Side-chain substitutions in an antibody Fv designed against a Kribbella monooxygenase

The target is antibiotic biosynthesis monooxygenase from Kribbella: MAGEKVNVVRYGTKPGAAAENRAKVEALFAQLAAEQPEGLTYQSIELPDGQFLHISSGNGALLQSLSAFKEFQQAGLMDGAPEIIPSTVVGQYP

The starting Fv, numbered sequentially along each chain: VH: QVQLQQSGTELKKPGASVKISCKATGYEYDFDFMEWIKQRPGHGLEWIGEIDAEEGITNYNENFKGKATFTANTSSNTVYMQLSSLTSEDSAVYYCARSHVFLGYDYWGQGTLVTVSA VL: DIVMTQSQKFMSTSVGDRVSVTCKASQNINYNLAWYQEKPGQSPKTLIYSADNRASGVPDRFTGSASGTDFTLTITNVQSEDLAEYFCQQIFDLPLTFGGGTKLEIK

Here is the predicted structure of the unmutated complex.
């Protein structure tokens, strides 16, 4: 919601890894849909050229408690350092 | 400019406790855990555990359960490690380090020397 | 626990040389490995994360690589300031174990 603290994370994927990364992210969202953890907001957006943008309210310690997030992190598919930008939501619709 | 400032050198007797502080400067969402690492001469680096002050999540190396206890004061951006029932084996330099789940450790504290002697 | 083995405890080299520090994991950890540099009298500094990504400000003469469970930190054009102990650490699963370290001496 507006005023909520989030992290904006942008990263590329290793050559040939975009499809696998998307699958790991899809598994994460299946877990989120099933468990519906309270107070957590999360959005993942695939960008051109195998890049991804994640926007989430939980810090990495909280997210790592989700088994699918742990698996995503452990797969090591990022190419280079992710950009991690602490941010504040100005608005969201719906 | 991120900095991790640890409390100063501690000289303790066996059986005592010590509480080491690690103060972070920066925005509270710019890291995921504070890590604690032990370094004894000739023994390399040993992971003690980690704390996320925001969510209250702690993970301890089994070898340090009952020895180390992590606490935090979020209003001062400070985490603490208490070591109980000190022995000569606890004489070491103790580091805090800031971590991100994707980046590993990005900043290390300067270290705190703890010396345990009779 | 995942055991990280640095079989070379000491290495000696000269300025301008190429040197490789090795680290072996006791199981598959994918790319979940970091390299740290500890210079005499200083706290450790992160060189490499995710096996092959340089941390901010690290010179490009430091390169990480992985082959299966074998990980390598390669230093090209070695400089006198590279005198340090080098540690690997797995960040795959708890407890987050370190290798035993490799001391690099510069002749």
């Amino acid at each position: 919601m507006a005023g909520e603290k989030v992290n904006v994370v942008r990263y590329g994927t290793k050559p040939g890894a975009a499809a696998e990364n998307r699958a790991k992210v899809e598994a994460l969202f299946a877990q989120l849909a099933a468990e519906q953890p309270e107070g957590l907001t999360y959005q993942s957006i695939e960008l051109p050229d195998g890049q991804f943008l994640h926007i989430s309210s939980g810090n990495g310690a909280l997210l790592q408690s989700l088994s699918a997030f742990k698996e995503f992190q452990q797969a090591g598919l990022m190419d280079g350092a992710p950009e991690i930008i602490p941010s504040t939501v100005v608005g969201q619709y719906p | 400019q991120v900095q991790l400032q640890q409390s100063g050198t501690e000289l303790k007797k066996p059986g005592a406790s010590v509480k080491i502080s690690c103060k972070a400067t920066g925005y509270e969402y710019d890291f995921d855990f504070m890590e604690w690492i032990k370094q004894r001469p000739g023994h390399g680096l040993e992971w003690i555990g980690e704390i996320d002050a925001e969510e209250g999540i702690t993970n301890y190396n089994e070898n340090f359960k009952g020895k180390a206890t992590f606490t935090a004061n979020t209003s001062s951006n400070t985490v603490y490690m208490q070591l109980s029932s000190l022995t000569s084996e606890d004489s070491a330099v103790y580091y805090c380090a800031r971590s991100h789940v994707f980046l590993g450790y990005d900043y290390w504290g300067q270290g705190t020397l703890v010396t345990v002697s009779a | 626990d995942i055991v990280m083995t640095q079989s070379q405890k000491f290495m000696s080299t000269s300025v301008g040389d190429r040197v490789s520090v090795t680290c072996k994991a006791s199981q598959n950890i994918n790319y979940n490995l970091a390299w740290y540099q500890e210079k005499p009298g200083q706290s450790p500094k992160t060189l490499i994360y995710s096996a092959d990504n340089r941390a901010s400000g690290v010179p490009d003469r430091f390169t990480g690589s992985a082959s299966g469970t074998d990980f390598t930190l390669t230093i090209t054009n070695v400089q006198s300031e590279d005198l340090a102990e080098y540690f690997c650490q797995q960040i795959f699963d708890l407890p987050l174990t370190f290798g035993g370290g490799t001391k690099l001496e510069i002749k």

All structures and binding outcomes here are computed from models rather than measured.

In the first step, VH Y29R + H100R produces essentially unaltered predicted binding. VH Y29 only grazes target P86, and arginine finds no steady partner there. VH H100 packs against target I84, whereas R100 merely brushes K5 and N7. The pose shifts, VH F102 takes over I84, and gains elsewhere appear to offset losses. The starting design remains the baseline.

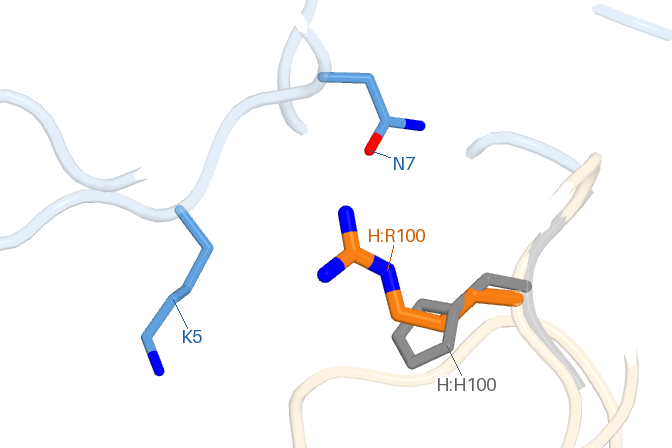
VH H100R near target K5 and N7, with the old binder laid onto the new pose, the old side chain gray, the new one orange and target residues blue. These views use one predicted model apiece and draw its polar contacts as dashes; the text counts only contacts that most of the models share.

The model suggests that VH Y27P + VL Y31H greatly loosens binding. VH Y27 has no steady target contact, although proline could distort its loop, and VL Y31 rests against target K14. The variant has no reliable pose, so the cause is uncertain. Neither substitution is kept.

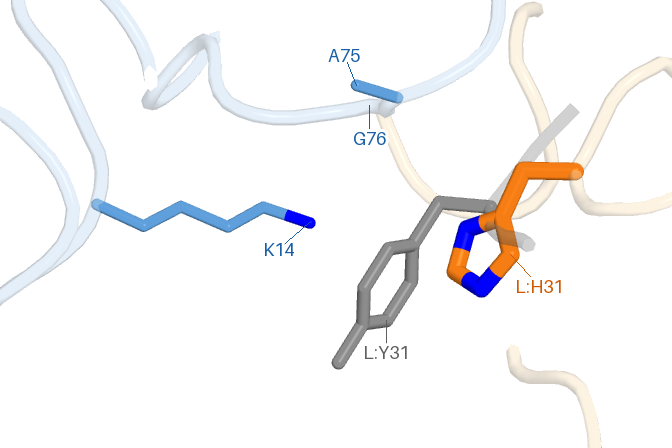
VL Y31H with target K14, A75 and G76.

VH Y29W + F102Q + VL F92Y gives a severely impaired binder in the prediction and is dropped. In the baseline, VH F102 sits among target F69, F72, Q73, M78 and P82. Polar glutamine plausibly suits this largely hydrophobic pocket poorly, but no dependable pose emerges to separate its effect from the others.

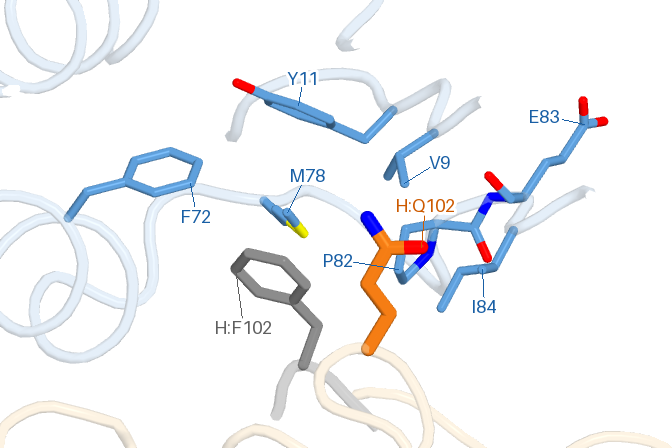
VH F102Q laid onto the baseline pose, near target F72, M78, P82 and I84.

What VH D32S + D52H produces is weaker predicted binding. VH S32 loses the aspartate's hydrogen bond to the backbone of target G60. VH H52 still packs against target A61 but gives up a hydrogen bond to N59, which VH E55 now supplies. The rearrangement apparently falls short, and the baseline stands.

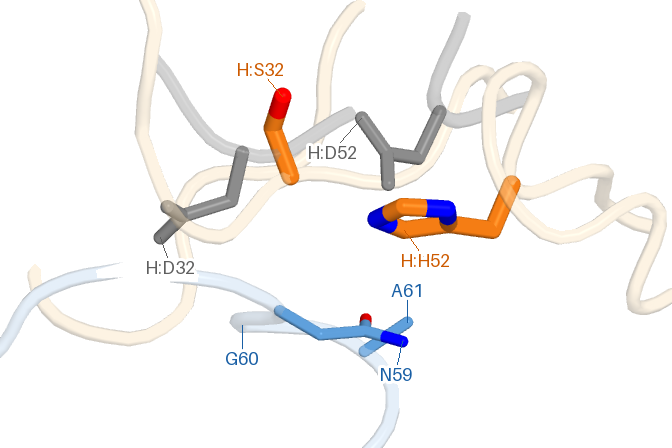
VH D32S + D52H with target N59, G60 and A61.

The model suggests that VH D52H + VL N53Q sharply loosens binding, and the pair is discarded. VL N53 hydrogen-bonds to the backbone of target G80, a geometry that the longer glutamine may not reproduce. With no settled pose, its share of the loss cannot be separated from the histidine's.

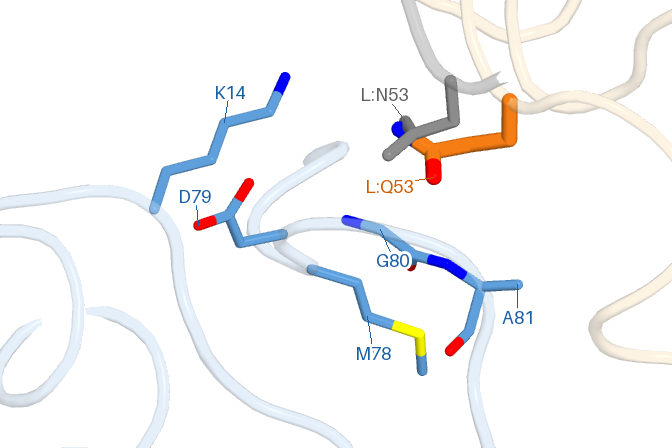
VL N53Q with target M78, G80 and A81.

For VH Y29N + D52E + VL Y49H, the predicted verdict is a much poorer binder, so the baseline holds. Glutamate keeps the charge of VH D52 but lengthens it beside target N59 and A61. Histidine shrinks the framework ring that covers target G80 and A81. Either could matter, but the pose is too uncertain to tell.

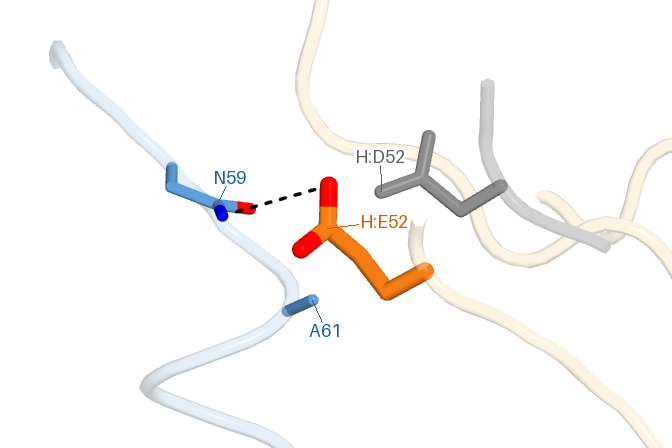
VH D52E with target N59 and A61.

VH I57S + V101I + F102L produces far weaker predicted binding and is set aside. Serine removes a hydrophobic side chain from target A61, isoleucine adds bulk beside Q64 and F69, and leucine takes the aromatic ring out of the pocket. Poorer pocket filling is a plausible cause, though no reliable pose supports it.

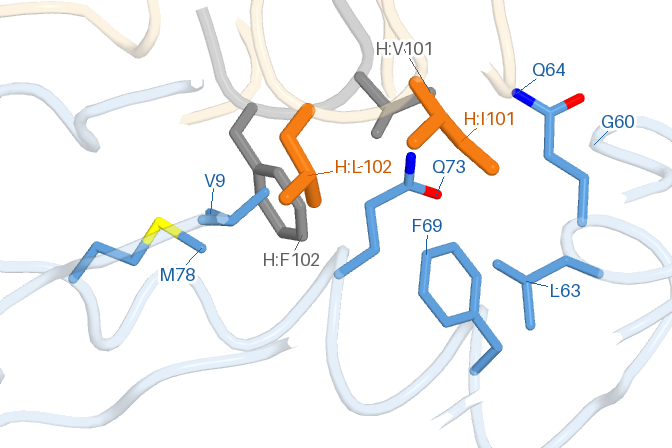
VH V101I + F102L with target G60, Q64, F69 and M78.

The modeled complex suggests that VH Y29W + D32G + VL Y49F leaves binding about the same. VH W29 packs along target K5, V6 and N7. VH G32 loses the hydrogen bond to target G60, and VL F49 loses the one to the A81 backbone while still packing there. Both bonds therefore look dispensable in this combination. The baseline is unchanged.

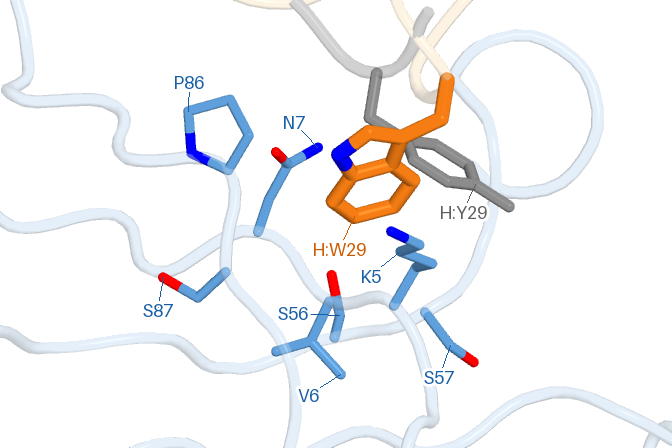
VH Y29W with target K5, V6, N7 and P86.

VH F33W + D52N + VL F92I is predicted to be a heavily impaired binder and is not retained. VH F33 and D52 both touch target A61, where tryptophan adds bulk and asparagine removes a charge. VL F92 hydrogen-bonds to target Q74 through its backbone, which isoleucine could also do, but its packing against Q74 may suffer. No trustworthy pose distinguishes these possibilities.

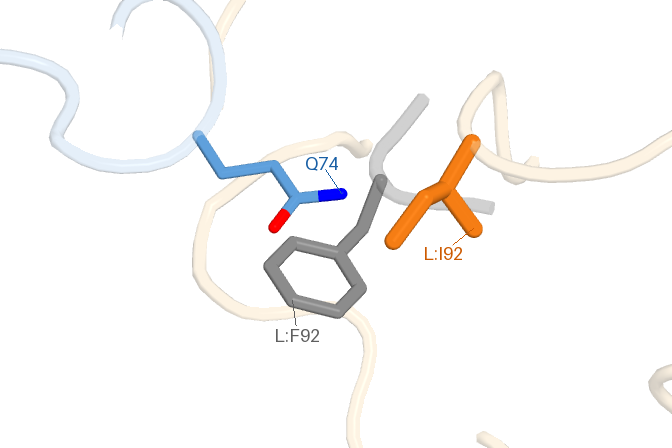
VL F92I with target Q74.

What VH Y27H + VL N53Q + F92Y produces is much weaker predicted binding, without a reliable pose. Both VL substitutions, beside target G80 and Q74 respectively, have appeared in earlier losses. That casts suspicion on them, but neither is tested alone. The baseline stays.

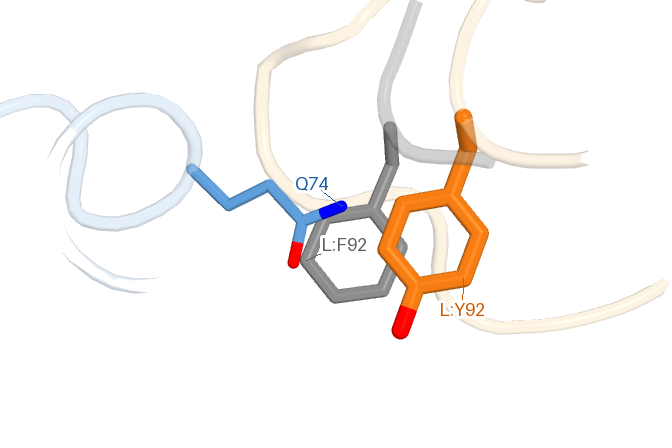
VL F92Y with target Q74.

The model suggests that VH Y29S + E55F + VL Y31L loosens binding greatly, and the set is rejected. VH E55 lies against target L62, seemingly a reasonable neighbor for phenylalanine, while the other substitutions remove rings near target P86 and K14. The pose is unresolved, and the old contacts offer no clear explanation.

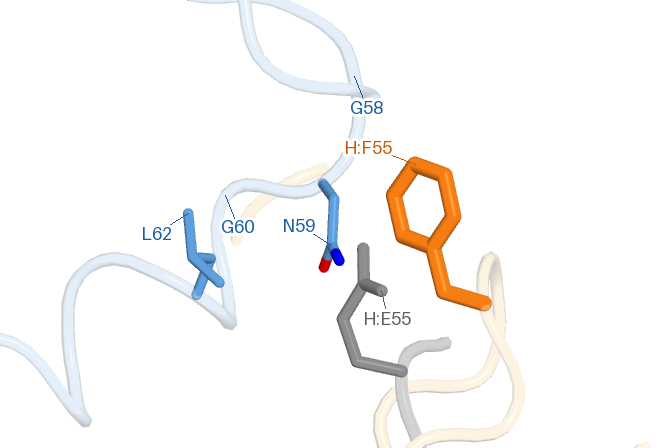
VH E55F with target N59, G60 and L62.

For VH D52Y + F102W + VL N53L, the predicted verdict is a greatly improved binder. In a shifted pose, VH W102 keeps target F69, F72, M78 and P82 and reaches the strand residues V9, Y11, H54 and I84. The larger ring probably fills the pocket more completely. VH Y52 trades the hydrogen bond to target N59 for one to the G60 backbone, which VH D32 releases. VL L53 gives up its hydrogen bond to target G80 but adds hydrophobic packing against M78. The substitutions share the credit and together form the new baseline.

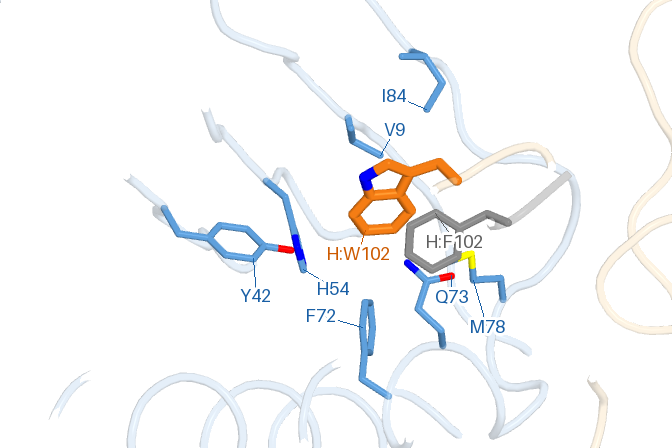
VH F102W with target V9, H54, F72, M78 and I84.

VH V101I + VL Y49F produces tighter predicted binding still. VH V101 touches target Q64 and F69, and isoleucine's extra carbon extends this helical contact to G60 and L63. VL Y49 only skims target A81 and P82 in the baseline, whereas F49 packs against both. Closer nonpolar contact likely explains the gain, and both substitutions join the baseline. V101I is evidently acceptable in this setting, despite its earlier appearance in a loss.

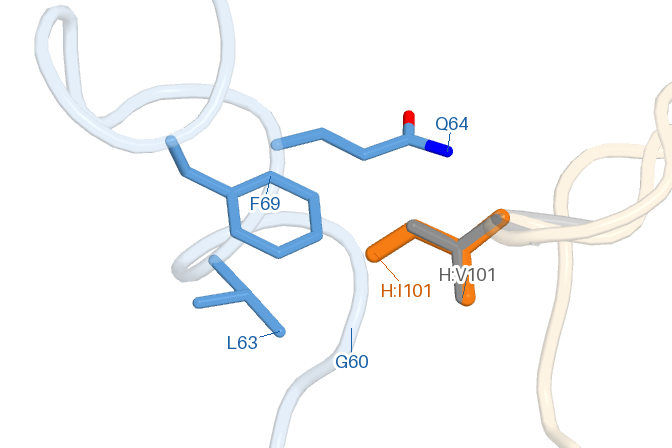
VH V101I with target G60, L63, Q64 and F69.

The model suggests that VH Y52H + W102Y + VL D52V drastically loosens binding. The set removes the tyrosine that bonds to target G60, puts a smaller ring bearing a hydroxyl at the pocket position, and eliminates the salt bridge from VL D52 to target K14. Any of these could contribute, and no dependable pose remains. The baseline is kept.

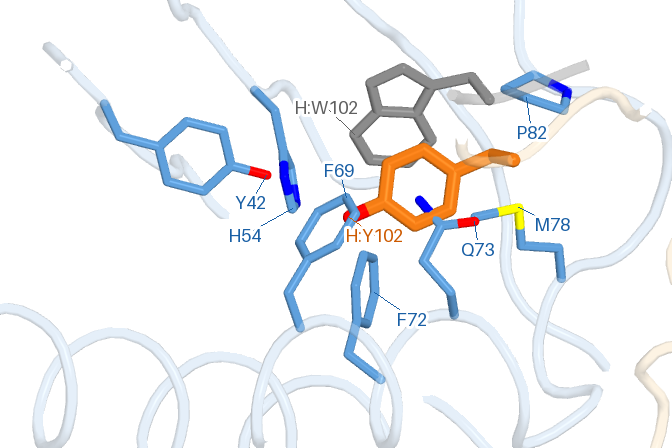
VH W102Y laid onto the baseline pose, near target H54, F69, F72 and M78.

VH W102F + VL Y31F yields a far poorer binder in the prediction and is discarded. VL F31 preserves the tyrosine's backbone hydrogen bond with target Q74 and its packing on A75 and G76. VH F102 stays in the pocket but loses target Y11, H54 and P82. The contacts thus point to the smaller ring as the likelier cause.

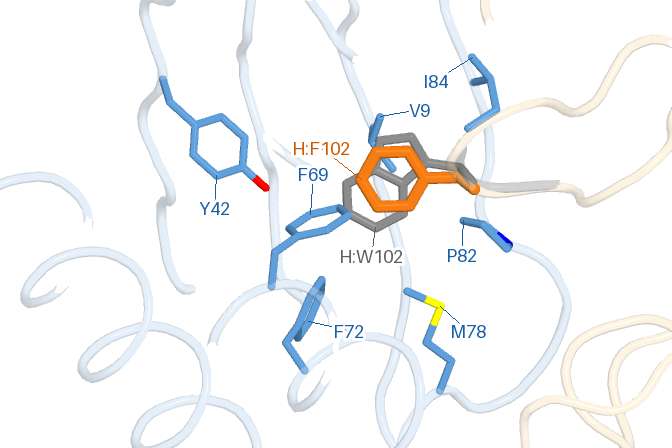
VH W102F with target V9, F69, F72, M78, P82 and I84.

The best design carries VH D52Y + V101I + F102W and VL Y49F + N53L, and is predicted to bind far better than the start: VH: QVQLQQSGTELKKPGASVKISCKATGYEYDFDFMEWIKQRPGHGLEWIGEIYAEEGITNYNENFKGKATFTANTSSNTVYMQLSSLTSEDSAVYYCARSHIWLGYDYWGQGTLVTVSA VL: DIVMTQSQKFMSTSVGDRVSVTCKASQNINYNLAWYQEKPGQSPKTLIFSADLRASGVPDRFTGSASGTDFTLTITNVQSEDLAEYFCQQIFDLPLTFGGGTKLEIK

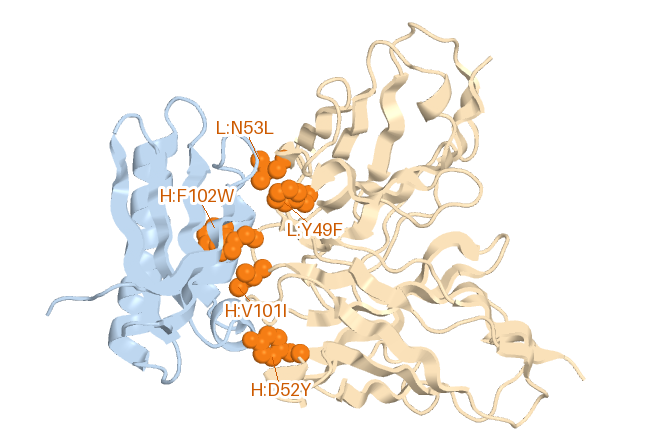
The final complex, with the target pale blue, the binder pale orange and side chains that differ from the start as orange spheres.

The predictions favor a large aromatic side chain in the target pocket lined by V9, Y11, H54, F69, F72, M78, P82 and I84, best supplied here by tryptophan at VH 102. Around it they favor nonpolar packing: isoleucine at VH 101 against target L63, Q64 and F69, and phenylalanine at VL 49 and leucine at VL 53 along the target loop from M78 to P82. Polar contacts complete the modeled interface, with VH Y52 bonding to the target G60 backbone, VL N30, Y31 and N32 to target Q74, and VL D52 pairing with target K14.

The predictions argue against smaller or more polar residues at VH 102, histidine at VH 52, glutamine at VL 53 and replacement of VL F92, although each was tried only in combination. They give little reason to preserve every starting hydrogen bond, since the best design gives up several while gaining hydrophobic contact.